Redesigning a minibinder against ribosome-binding factor A

The target is ribosome-binding factor A from the Parcubacteria group: MKRRAIQVAEELAHHAGVYLQRESNRTSLITVTRADVSPDLKNATIYVSVLPHEEEERAIAFVKRQRGLFREYLKSHSKLKFLPFIDFVIDEGEKNRQRVDDLTRT

The starting binder is: SLAKKLFLLILKQIIRFAERHAGSKEKRREFRRISRFLRKIFRQAARRDPRARRFFRRQYRRVIKILRKIFFQ

In silico complex, binder last:
């Protein structure tokens, strides 16, 4: 059950990444970093990161407007028989980090 | 895996974005902003899929070199 939700989340993240790459503009970069799918497979959250940071509010508003169009895109580009309801949110995973990252190791 | 495929897709987007900004008058600033963003993406990927950390790190290092060439040749 949870294994299926993980598989669906990974598929949705990839499809959303491809979809948003086609719809992005020149002034900002919108990347899909991950997705979560509820255990009952009815709801999905797609996480995005935005460069530059100043464009985050505009970008999230834009991608939230894309929810319906992305769901239509999935109908023709995904093999999923049941499509969850989609929401987009900003990925807050690295905000306010203060410790040294493992990037300094070889 | 789909995590590796997603990471590679993000890296392609970052490279294309950097190429669009290669003519910037503020090359050092743009390089730092894009590199910082790339580092964030790497940290997130490695945290979520530790088993692929070496793959993510290798690709991160490769793209940093590409970004340097784009901005500073």
């Amino acid at each position: 059950m949870k294994r299926r939700a993980i598989q669906v989340a990974e598929e949705l993240a990839h499809h959303a990444g491809v979809y948003l790459q086609r719809e992005s503009n020149r002034t900002s970069l919108i990347t899909v970093t991950r997705a979560d799918v509820s255990p009952d497979l009815k709801n999905a959250t797609i996480y995005v990161s935005v460069l530059p940071h100043e464009e985050e509010e505009r970008a999230i508003a834009f991608v939230k407007r894309q929810r319906g169009l992305f769901r239509e895109y999935l109908k023709s580009h995904s093999k999923l028989k049941f499509l969850p309801f989609i929401d987009f949110v900003i990925d807050e995973g690295e905000k306010n980090r203060q410790r040294v990252d493992d990037l300094t190791r070889t | 895996s789909l995590a590796k495929k997603l990471f590679l897709l993000i890296l392609k987007q970052i490279i294309r974005f950097a190429e669009r900004h290669a003519g910037s008058k503020e090359k050092r600033r743009e390089f730092r902003r894009i590199s910082r963003f790339l580092r964030k993406i790497f940290r997130q990927a490695a945290r979520r899929d530790p088993r692929a950390r070496r793959f993510f790190r290798r690709q991160y290092r490769r793209v940093i070199k590409i970004l340097r060439k784009i901005f500073f040749q």

All structures and outcomes here are computed predictions, untested by experiment.

We begin by mutating the binder's Gln13 to Glu, Arg33 to Asn, Phe37 to Tyr and Arg48 to Phe. On the target, Gln13 touches Gln21 and Leu29 and hydrogen-bonds to the Ile30 backbone, Arg33 touches Leu51, and Arg48 pairs with Asp91 beside Arg34. Phe37 covers a strand surface formed by Leu29, Thr31, Ser49, Val50 and Leu51. Would this variant bind better or worse? Worse, by prediction, so the start remains our working design. Tyr37 keeps its packing and adds hydrogen bonds, but the Ile30 bond and Asp91 salt bridge disappear, which may explain the loss.

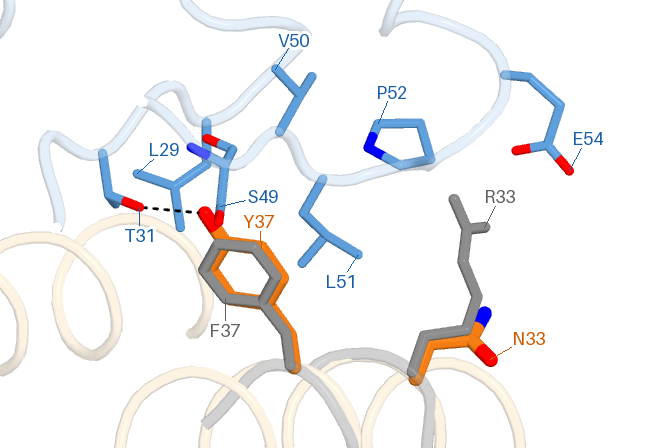
Phe37 to Tyr and Arg33 to Asn near target Thr31, Ser49 and Leu51, with old side chains gray, new ones orange and target residues blue. Throughout, dashed lines are the polar contacts of just the one model drawn; the text goes by what most predictions agree on, which may be fewer bonds.

Now take Leu6 to Phe, Arg16 to Glu, Phe37 to Ile and Arg39 to Phe. Besides Phe37's strand contacts, Leu6 touches target Ala13, Arg16 grazes Gln21, and Arg39 meets Leu103. Should we prioritize this set? No, predicted binding falls sharply. No reliable bound arrangement emerges, so contacts cannot tell us why.

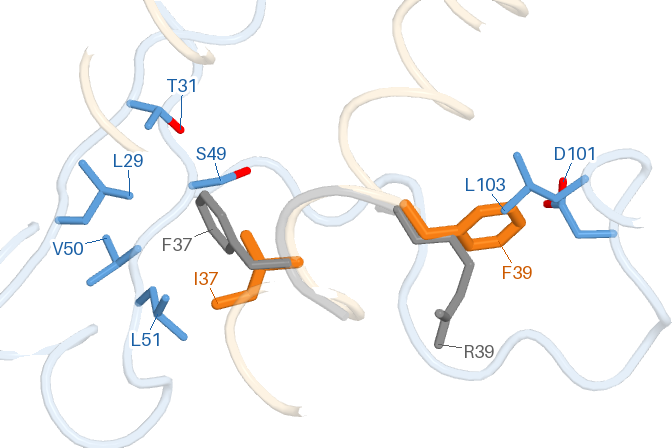
Phe37 to Ile and Arg39 to Phe, overlaid on the earlier pose near target Leu29, Leu51 and Leu103.

Next come Phe42 to Tyr and Ile64 to Lys. Phe42 rests on target Leu103, while Ile64 has no lasting contact. Is this variant a worse binder? No, it is predicted to be better, and becomes the working design. Neither new residue steadily touches the target, so the benefit may be indirect: binder Arg33 gains a salt bridge to target Glu54, although binder Gln44 slips from Glu94.

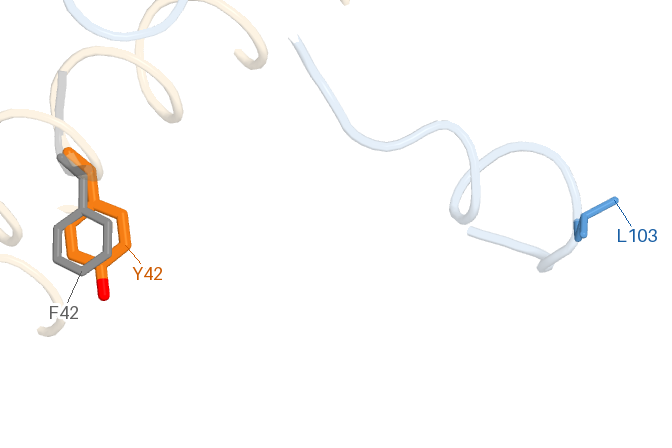
Phe42 to Tyr, with target Leu103.

Consider Arg20 to Glu, Gln44 to Leu, Ala46 to Val and Ala52 to Ser. Arg20 brushes the target loop around Arg26, Gln44 skims Thr33 and nearby residues, and the alanines have no steady partners. Does this outperform the working design? No, it is predicted to be on par, and is set aside. Glu20 makes a backbone hydrogen bond with target Arg26, and Leu44 meets Thr33, Asp91 and Gly93. Added contacts need not bring a gain.

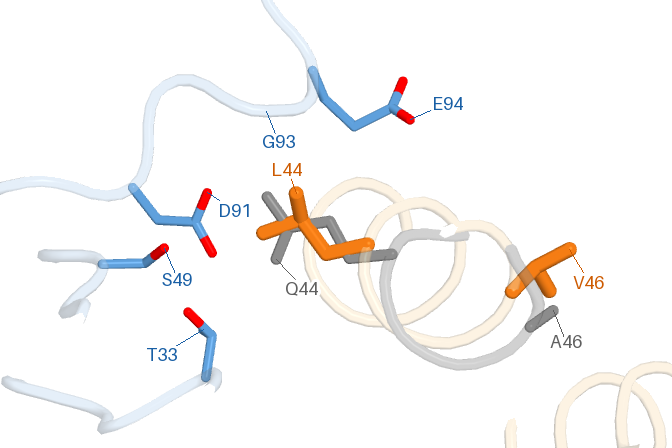
Gln44 to Leu and Ala46 to Val, with target Thr33, Asp91 and Gly93.

Suppose we change Phe37 to Met on the target's strands, and Ile41, which grazes target Thr31, Thr33 and Ser49, to Tyr. How is binding affected? Very negatively, in the prediction. Met37 reaches only target Leu51 and Pro52, while Tyr41 takes over Leu29 and Thr31 and contacts along the binder's first helix shift. A neighbouring ring apparently cannot replace the one at 37.

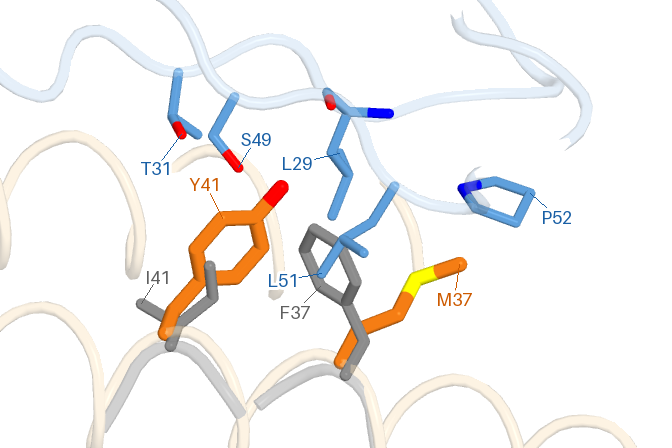
Phe37 to Met and Ile41 to Tyr near target Leu29, Thr31 and Leu51, with the old binder overlaid on the new pose.

This round combines Leu6 to His, Leu9 to Lys, Ile10 to Val and Phe17 to Glu. On the target, Leu6 touches Ala13 and Thr33; Leu9, Gly17 and Val18; Ile10, Thr31 and Thr33; and Phe17, Ser28, Leu29 and Leu51. What happens to the bound state? It is predicted to be greatly destabilised. The binder sits differently, with none of the new residues in steady contact, probably because charges suit this largely nonpolar surface poorly.

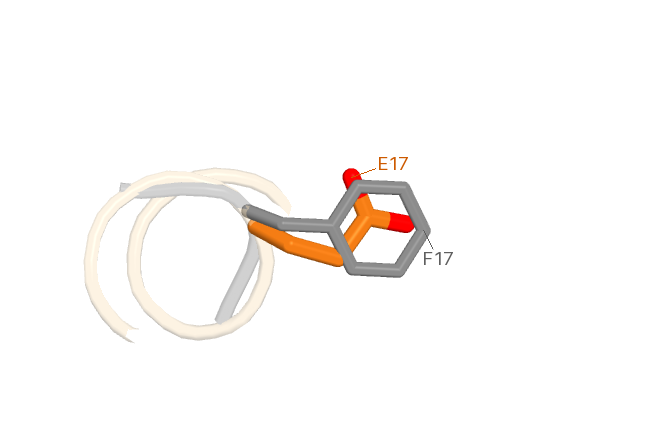
Phe17 to Glu, with the old binder overlaid on the new pose and no target residue near enough to draw.

Try Leu6 to Trp, Leu9 to Lys and Phe17 to Leu, again replacing the partners of target Ala13, Val18 and Leu29. Better or worse? Predicted binding is far worse, and the binder cannot be placed with confidence. Crowding at 6 or charge at 9 could be responsible, but there are no contacts to check.

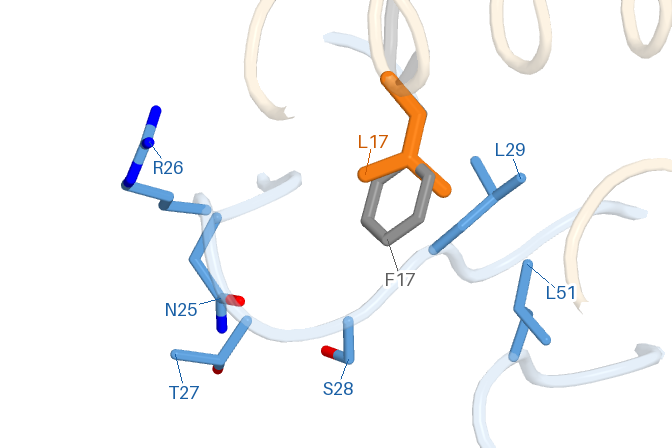
Phe17 to Leu, overlaid on the earlier pose near target Ser28, Leu29 and Leu51.

Now we have Ala3 to Lys, Arg20 to Glu, Arg33 to Ala and Arg48 to Gln. Ala3 lacks a steady partner, Arg20 brushes target Arg26, Arg33 pairs with Glu54, and Arg48 lies against the similarly charged Arg34. Does this set deserve priority? Yes, predicted binding rises, and we carry it forward. Lys3 forms a salt bridge with target Glu10, as Glu20 does with Arg26, and Gln48 touches Arg34 without repulsion. Together, these better-matched charges plausibly outweigh the lost Glu54 bridge.

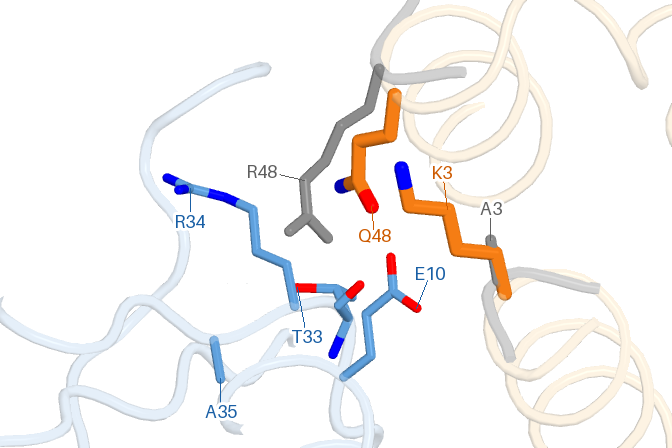
Arg48 to Gln and Ala3 to Lys, with target Arg34 and Glu10.

Take Leu2 to Asn, Lys12 to Tyr, Arg16 to Thr and Ile34 to Trp. Leu2 lies against target Glu10, Glu11 and His14, and Ile34 against Leu51, while the others contribute little contact. Is this variant worse? Yes, it is predicted to bind far more weakly. Asn2 hardly reaches the target, and although Trp34 meets target Leu29 and Leu51, binder Phe17 loses Leu51 and Gln13 its Ile30 bond. The large ring may push its neighbours away.

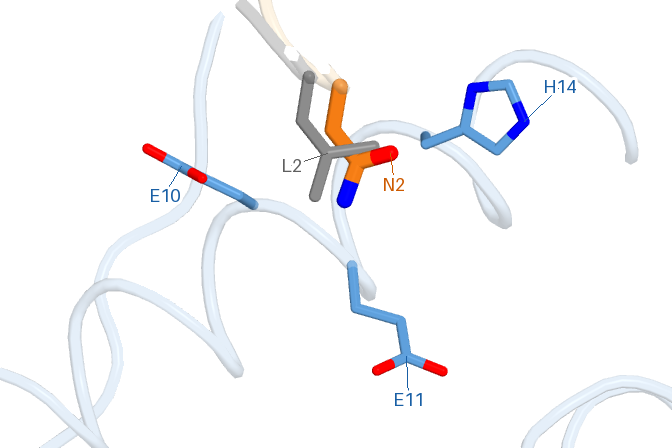
Leu2 to Asn beside target Glu10, Glu11 and His14.

Next are Lys5 to Gln, Leu9 to Ile, Phe37 to Val and Gln48 to Asp. Lys5 grazes target His14, Leu9 covers Gly17 and Val18, Phe37 spans the strands, and Gln48 touches Arg34. Can we say the variant outperforms the working design? No, it is predicted to underperform badly. Gln5 hydrogen-bonds to target His14 and Ile9 meets Val18 and Gln21, but Val37 retains only Leu51 and Asp48 disengages. Valine is probably too small for the strand surface.

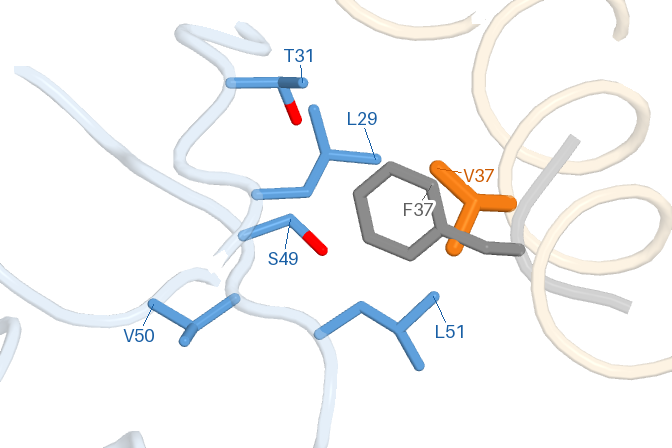
Phe37 to Val, with target Leu29, Thr31 and Leu51.

Consider Leu6 to Phe, Arg36 to Trp and Gln48 to Glu. Leu6 touches target Ala13 and Thr33, Arg36 pairs with Asp102, and Gln48 meets Arg34. How does binding respond? It is predicted to drop steeply. Phe6 contacts target Ala13, His14 and Val32, while binder Leu9 loses its packing, suggesting that the ring wedges the helices apart. Trp36 also trades a salt bridge for contact with target Gln98, and Glu48 scarcely reaches Arg34.

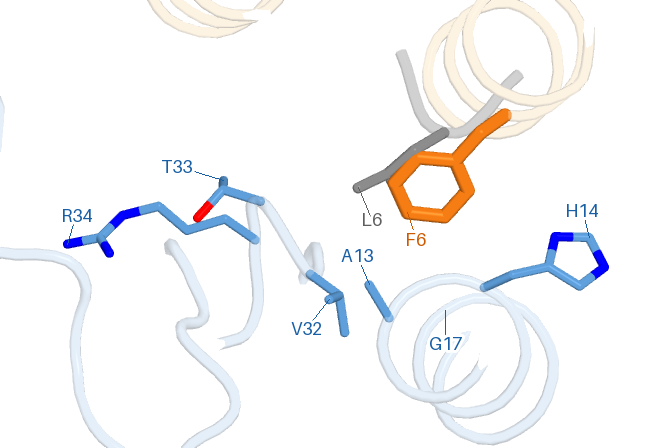
Leu6 to Phe among target Ala13, His14 and Val32.

Now come Arg16 to Lys and His21 to Lys, where the old residues just brush target Gln21 and Arg26, respectively. What is the impact on the bound state? Its computed stability is essentially unaltered, and the working design stays. Lys16 has no steady contact and Lys21 still only brushes Arg26. Binder Glu20 loses its salt bridge, hinting that this pairing is dispensable.

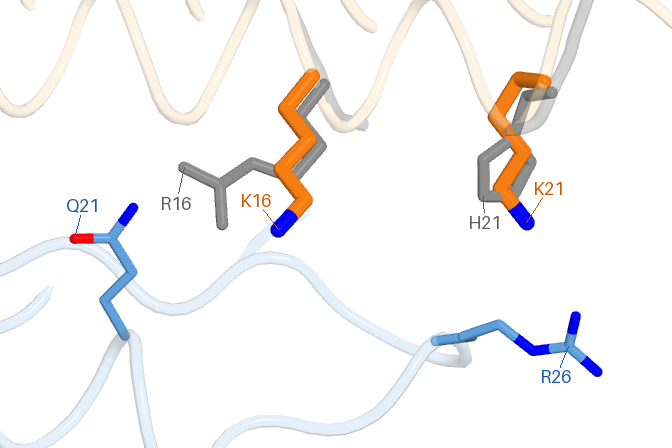
Arg16 to Lys and His21 to Lys, with target Gln21 and Arg26.

This round brings Phe17 to Tyr, Ile41 to Met and Gln44 to Ile. Phe17 rests on target Ser28, Leu29 and Leu51, Ile41 skims the strands, and Gln44 now touches Thr33 and Glu94. Would binding be better or worse? Better, the prediction says, and this becomes the working design. Tyr17 keeps the same partners, Met41 settles against target Thr33 and Ser49, and Ile44 against Thr33. Fuller nonpolar coverage of the strands is a likely reason, though no mutation is tested alone.

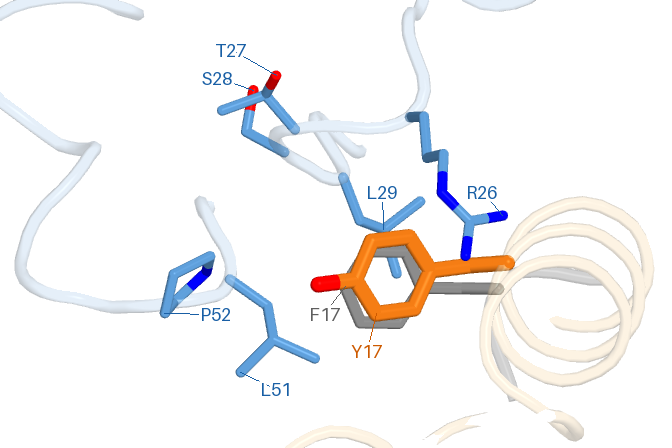
Phe17 to Tyr beside target Ser28, Leu29 and Leu51.

Suppose we mutate Lys3 to Tyr, Leu9 to Phe and Arg39 to Ala. Lys3 pairs with target Glu10, Leu9 covers Gly17 and Val18, and Arg39 now has no steady partner. Should this be a priority? No, expected binding falls a long way. The binder changes position, leaving all three without lasting contact. Losing the salt bridge and forcing a ring against the target helix may both contribute.

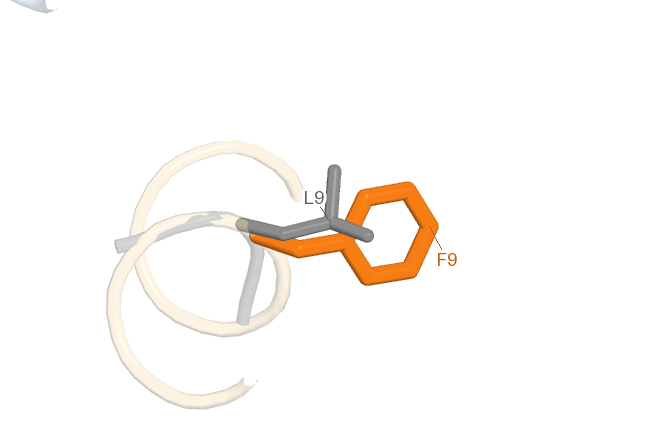
Leu9 to Phe, with the old binder overlaid on the new pose and no target residue within drawing range.

Take Lys3 to Arg and Arg43 to Lys, at the contacts with target Glu10 and Glu94. Is this variant worse? No, it is predicted to be equivalent, and is not adopted. Both contacts survive, including the Glu10 salt bridge, so either positive side chain seems to serve.

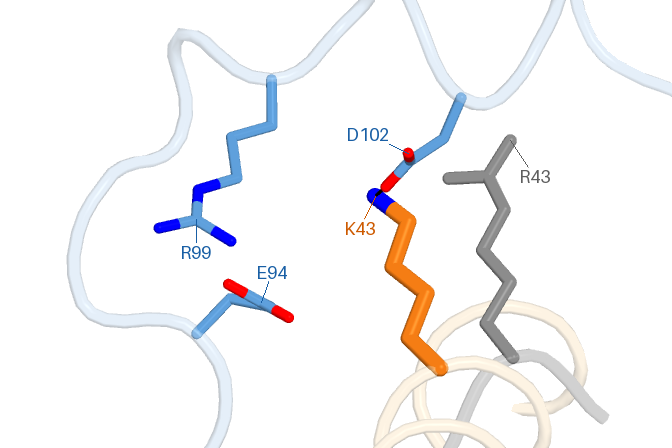
Arg43 to Lys, with target Glu94, Arg99 and Asp102.

Next are Leu2 to Ile, Lys5 to Arg, Ile10 to Val and Phe37 to Tyr. Leu2 touches target Glu10 and Glu11, Lys5 grazes His14, Ile10 meets Thr31, and Phe37 spans the strands. Does this beat the working design? No, predicted binding is level, so we leave it. Ile2 keeps target Glu10, Arg5 leans on His14, and Val10 keeps Thr31. Tyr37 preserves the ring's packing and hydrogen-bonds to Thr31 and Ser49, perhaps only repaying the cost of taking its hydroxyl out of water.

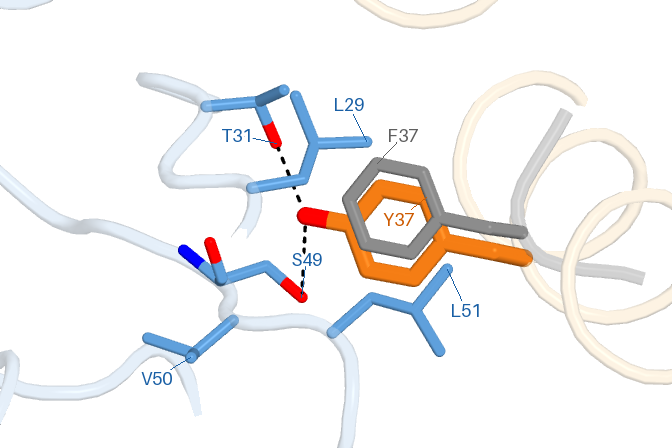
Phe37 to Tyr over target Thr31, Ser49 and Leu51.

Consider Lys3 to Arg, Leu9 to Ile, Glu20 to Ile and His21 to Gln. Lys3 and Leu9 hold the target helix, while Glu20 and His21 make backbone-mediated hydrogen bonds with target Arg26. How is binding affected? Hardly at all, by prediction, and the working design stands. Arg3 keeps the salt bridge, and Ile9 covers target Gly17, Val18 and Gln21. Ile20 rests on Arg26, which the binder's new Gln21 only grazes, suggesting that those hydrogen bonds matter little.

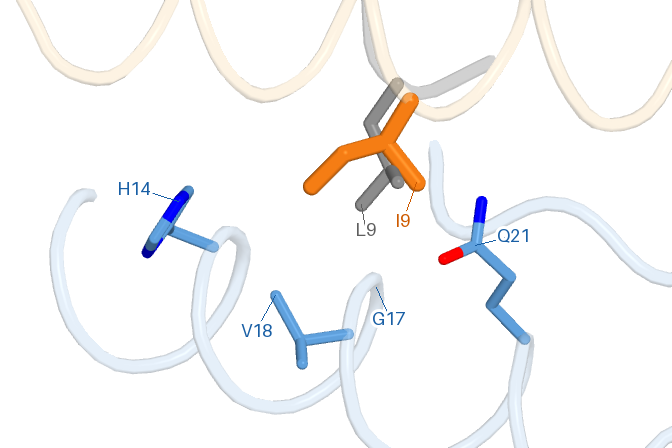
Leu9 to Ile beside target Gly17, Val18 and Gln21.

Now try Tyr17 to His, Glu20 to Ser, Phe37 to Thr and Gln48 to Asp. Both old rings touch target Leu29 and Leu51, Glu20 bonds to Arg26, and Gln48 meets Arg34. What becomes of the bound state? It is strongly destabilised in the prediction. His17 loses target Leu51, and the other new residues make only glancing contact. Shrinking both rings probably leaves the strands poorly covered.

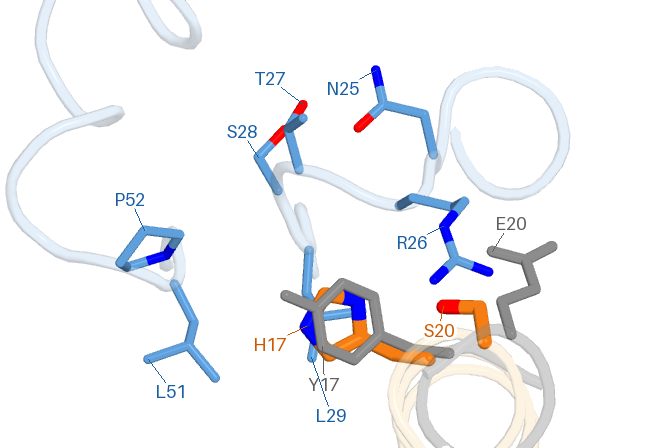
Tyr17 to His and Glu20 to Ser, with target Arg26, Ser28, Leu29 and Leu51.

The best design overall comes from round thirteen and is predicted to bind far better than the start. It carries Ala3 to Lys, Phe17 to Tyr, Arg20 to Glu, Arg33 to Ala, Ile41 to Met, Phe42 to Tyr, Gln44 to Ile, Arg48 to Gln and Ile64 to Lys.

Its sequence is: SLKKKLFLLILKQIIRYAEEHAGSKEKRREFRAISRFLRKMYRIAARQDPRARRFFRRQYRRVKKILRKIFFQ

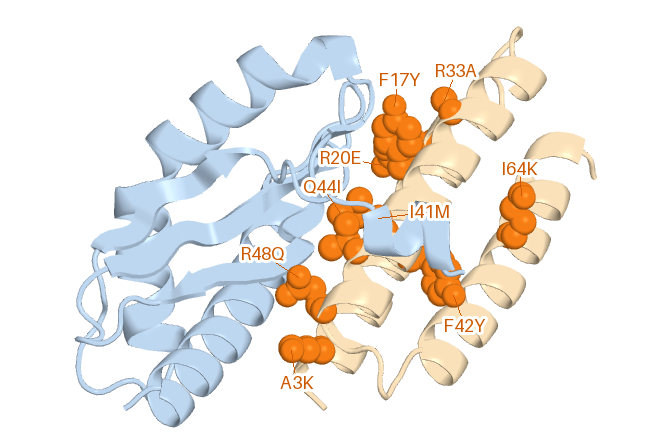
The final complex, with the target pale blue, the binder pale orange and mutated side chains as orange spheres.

So what does this target want? The predictions favor Phe or Tyr at binder positions 17 and 37, covering target Leu29 and Leu51 alongside binder Ile34. They favor aliphatic side chains at 2, 6, 9 and 10, Gln13 bonding to the target's Ile30 backbone, and nonpolar residues at 41 and 44 over target Thr33. At the edges, they prefer a positive residue at 3 facing target Glu10 and a neutral Gln48 beside target Arg34.

They argue against nonaromatic residues at 37, rings at 6 or 9, charges at 9 or 17, Trp at 34 and acids at 48. Because these mutations always come in groups, each individual preference remains an inference.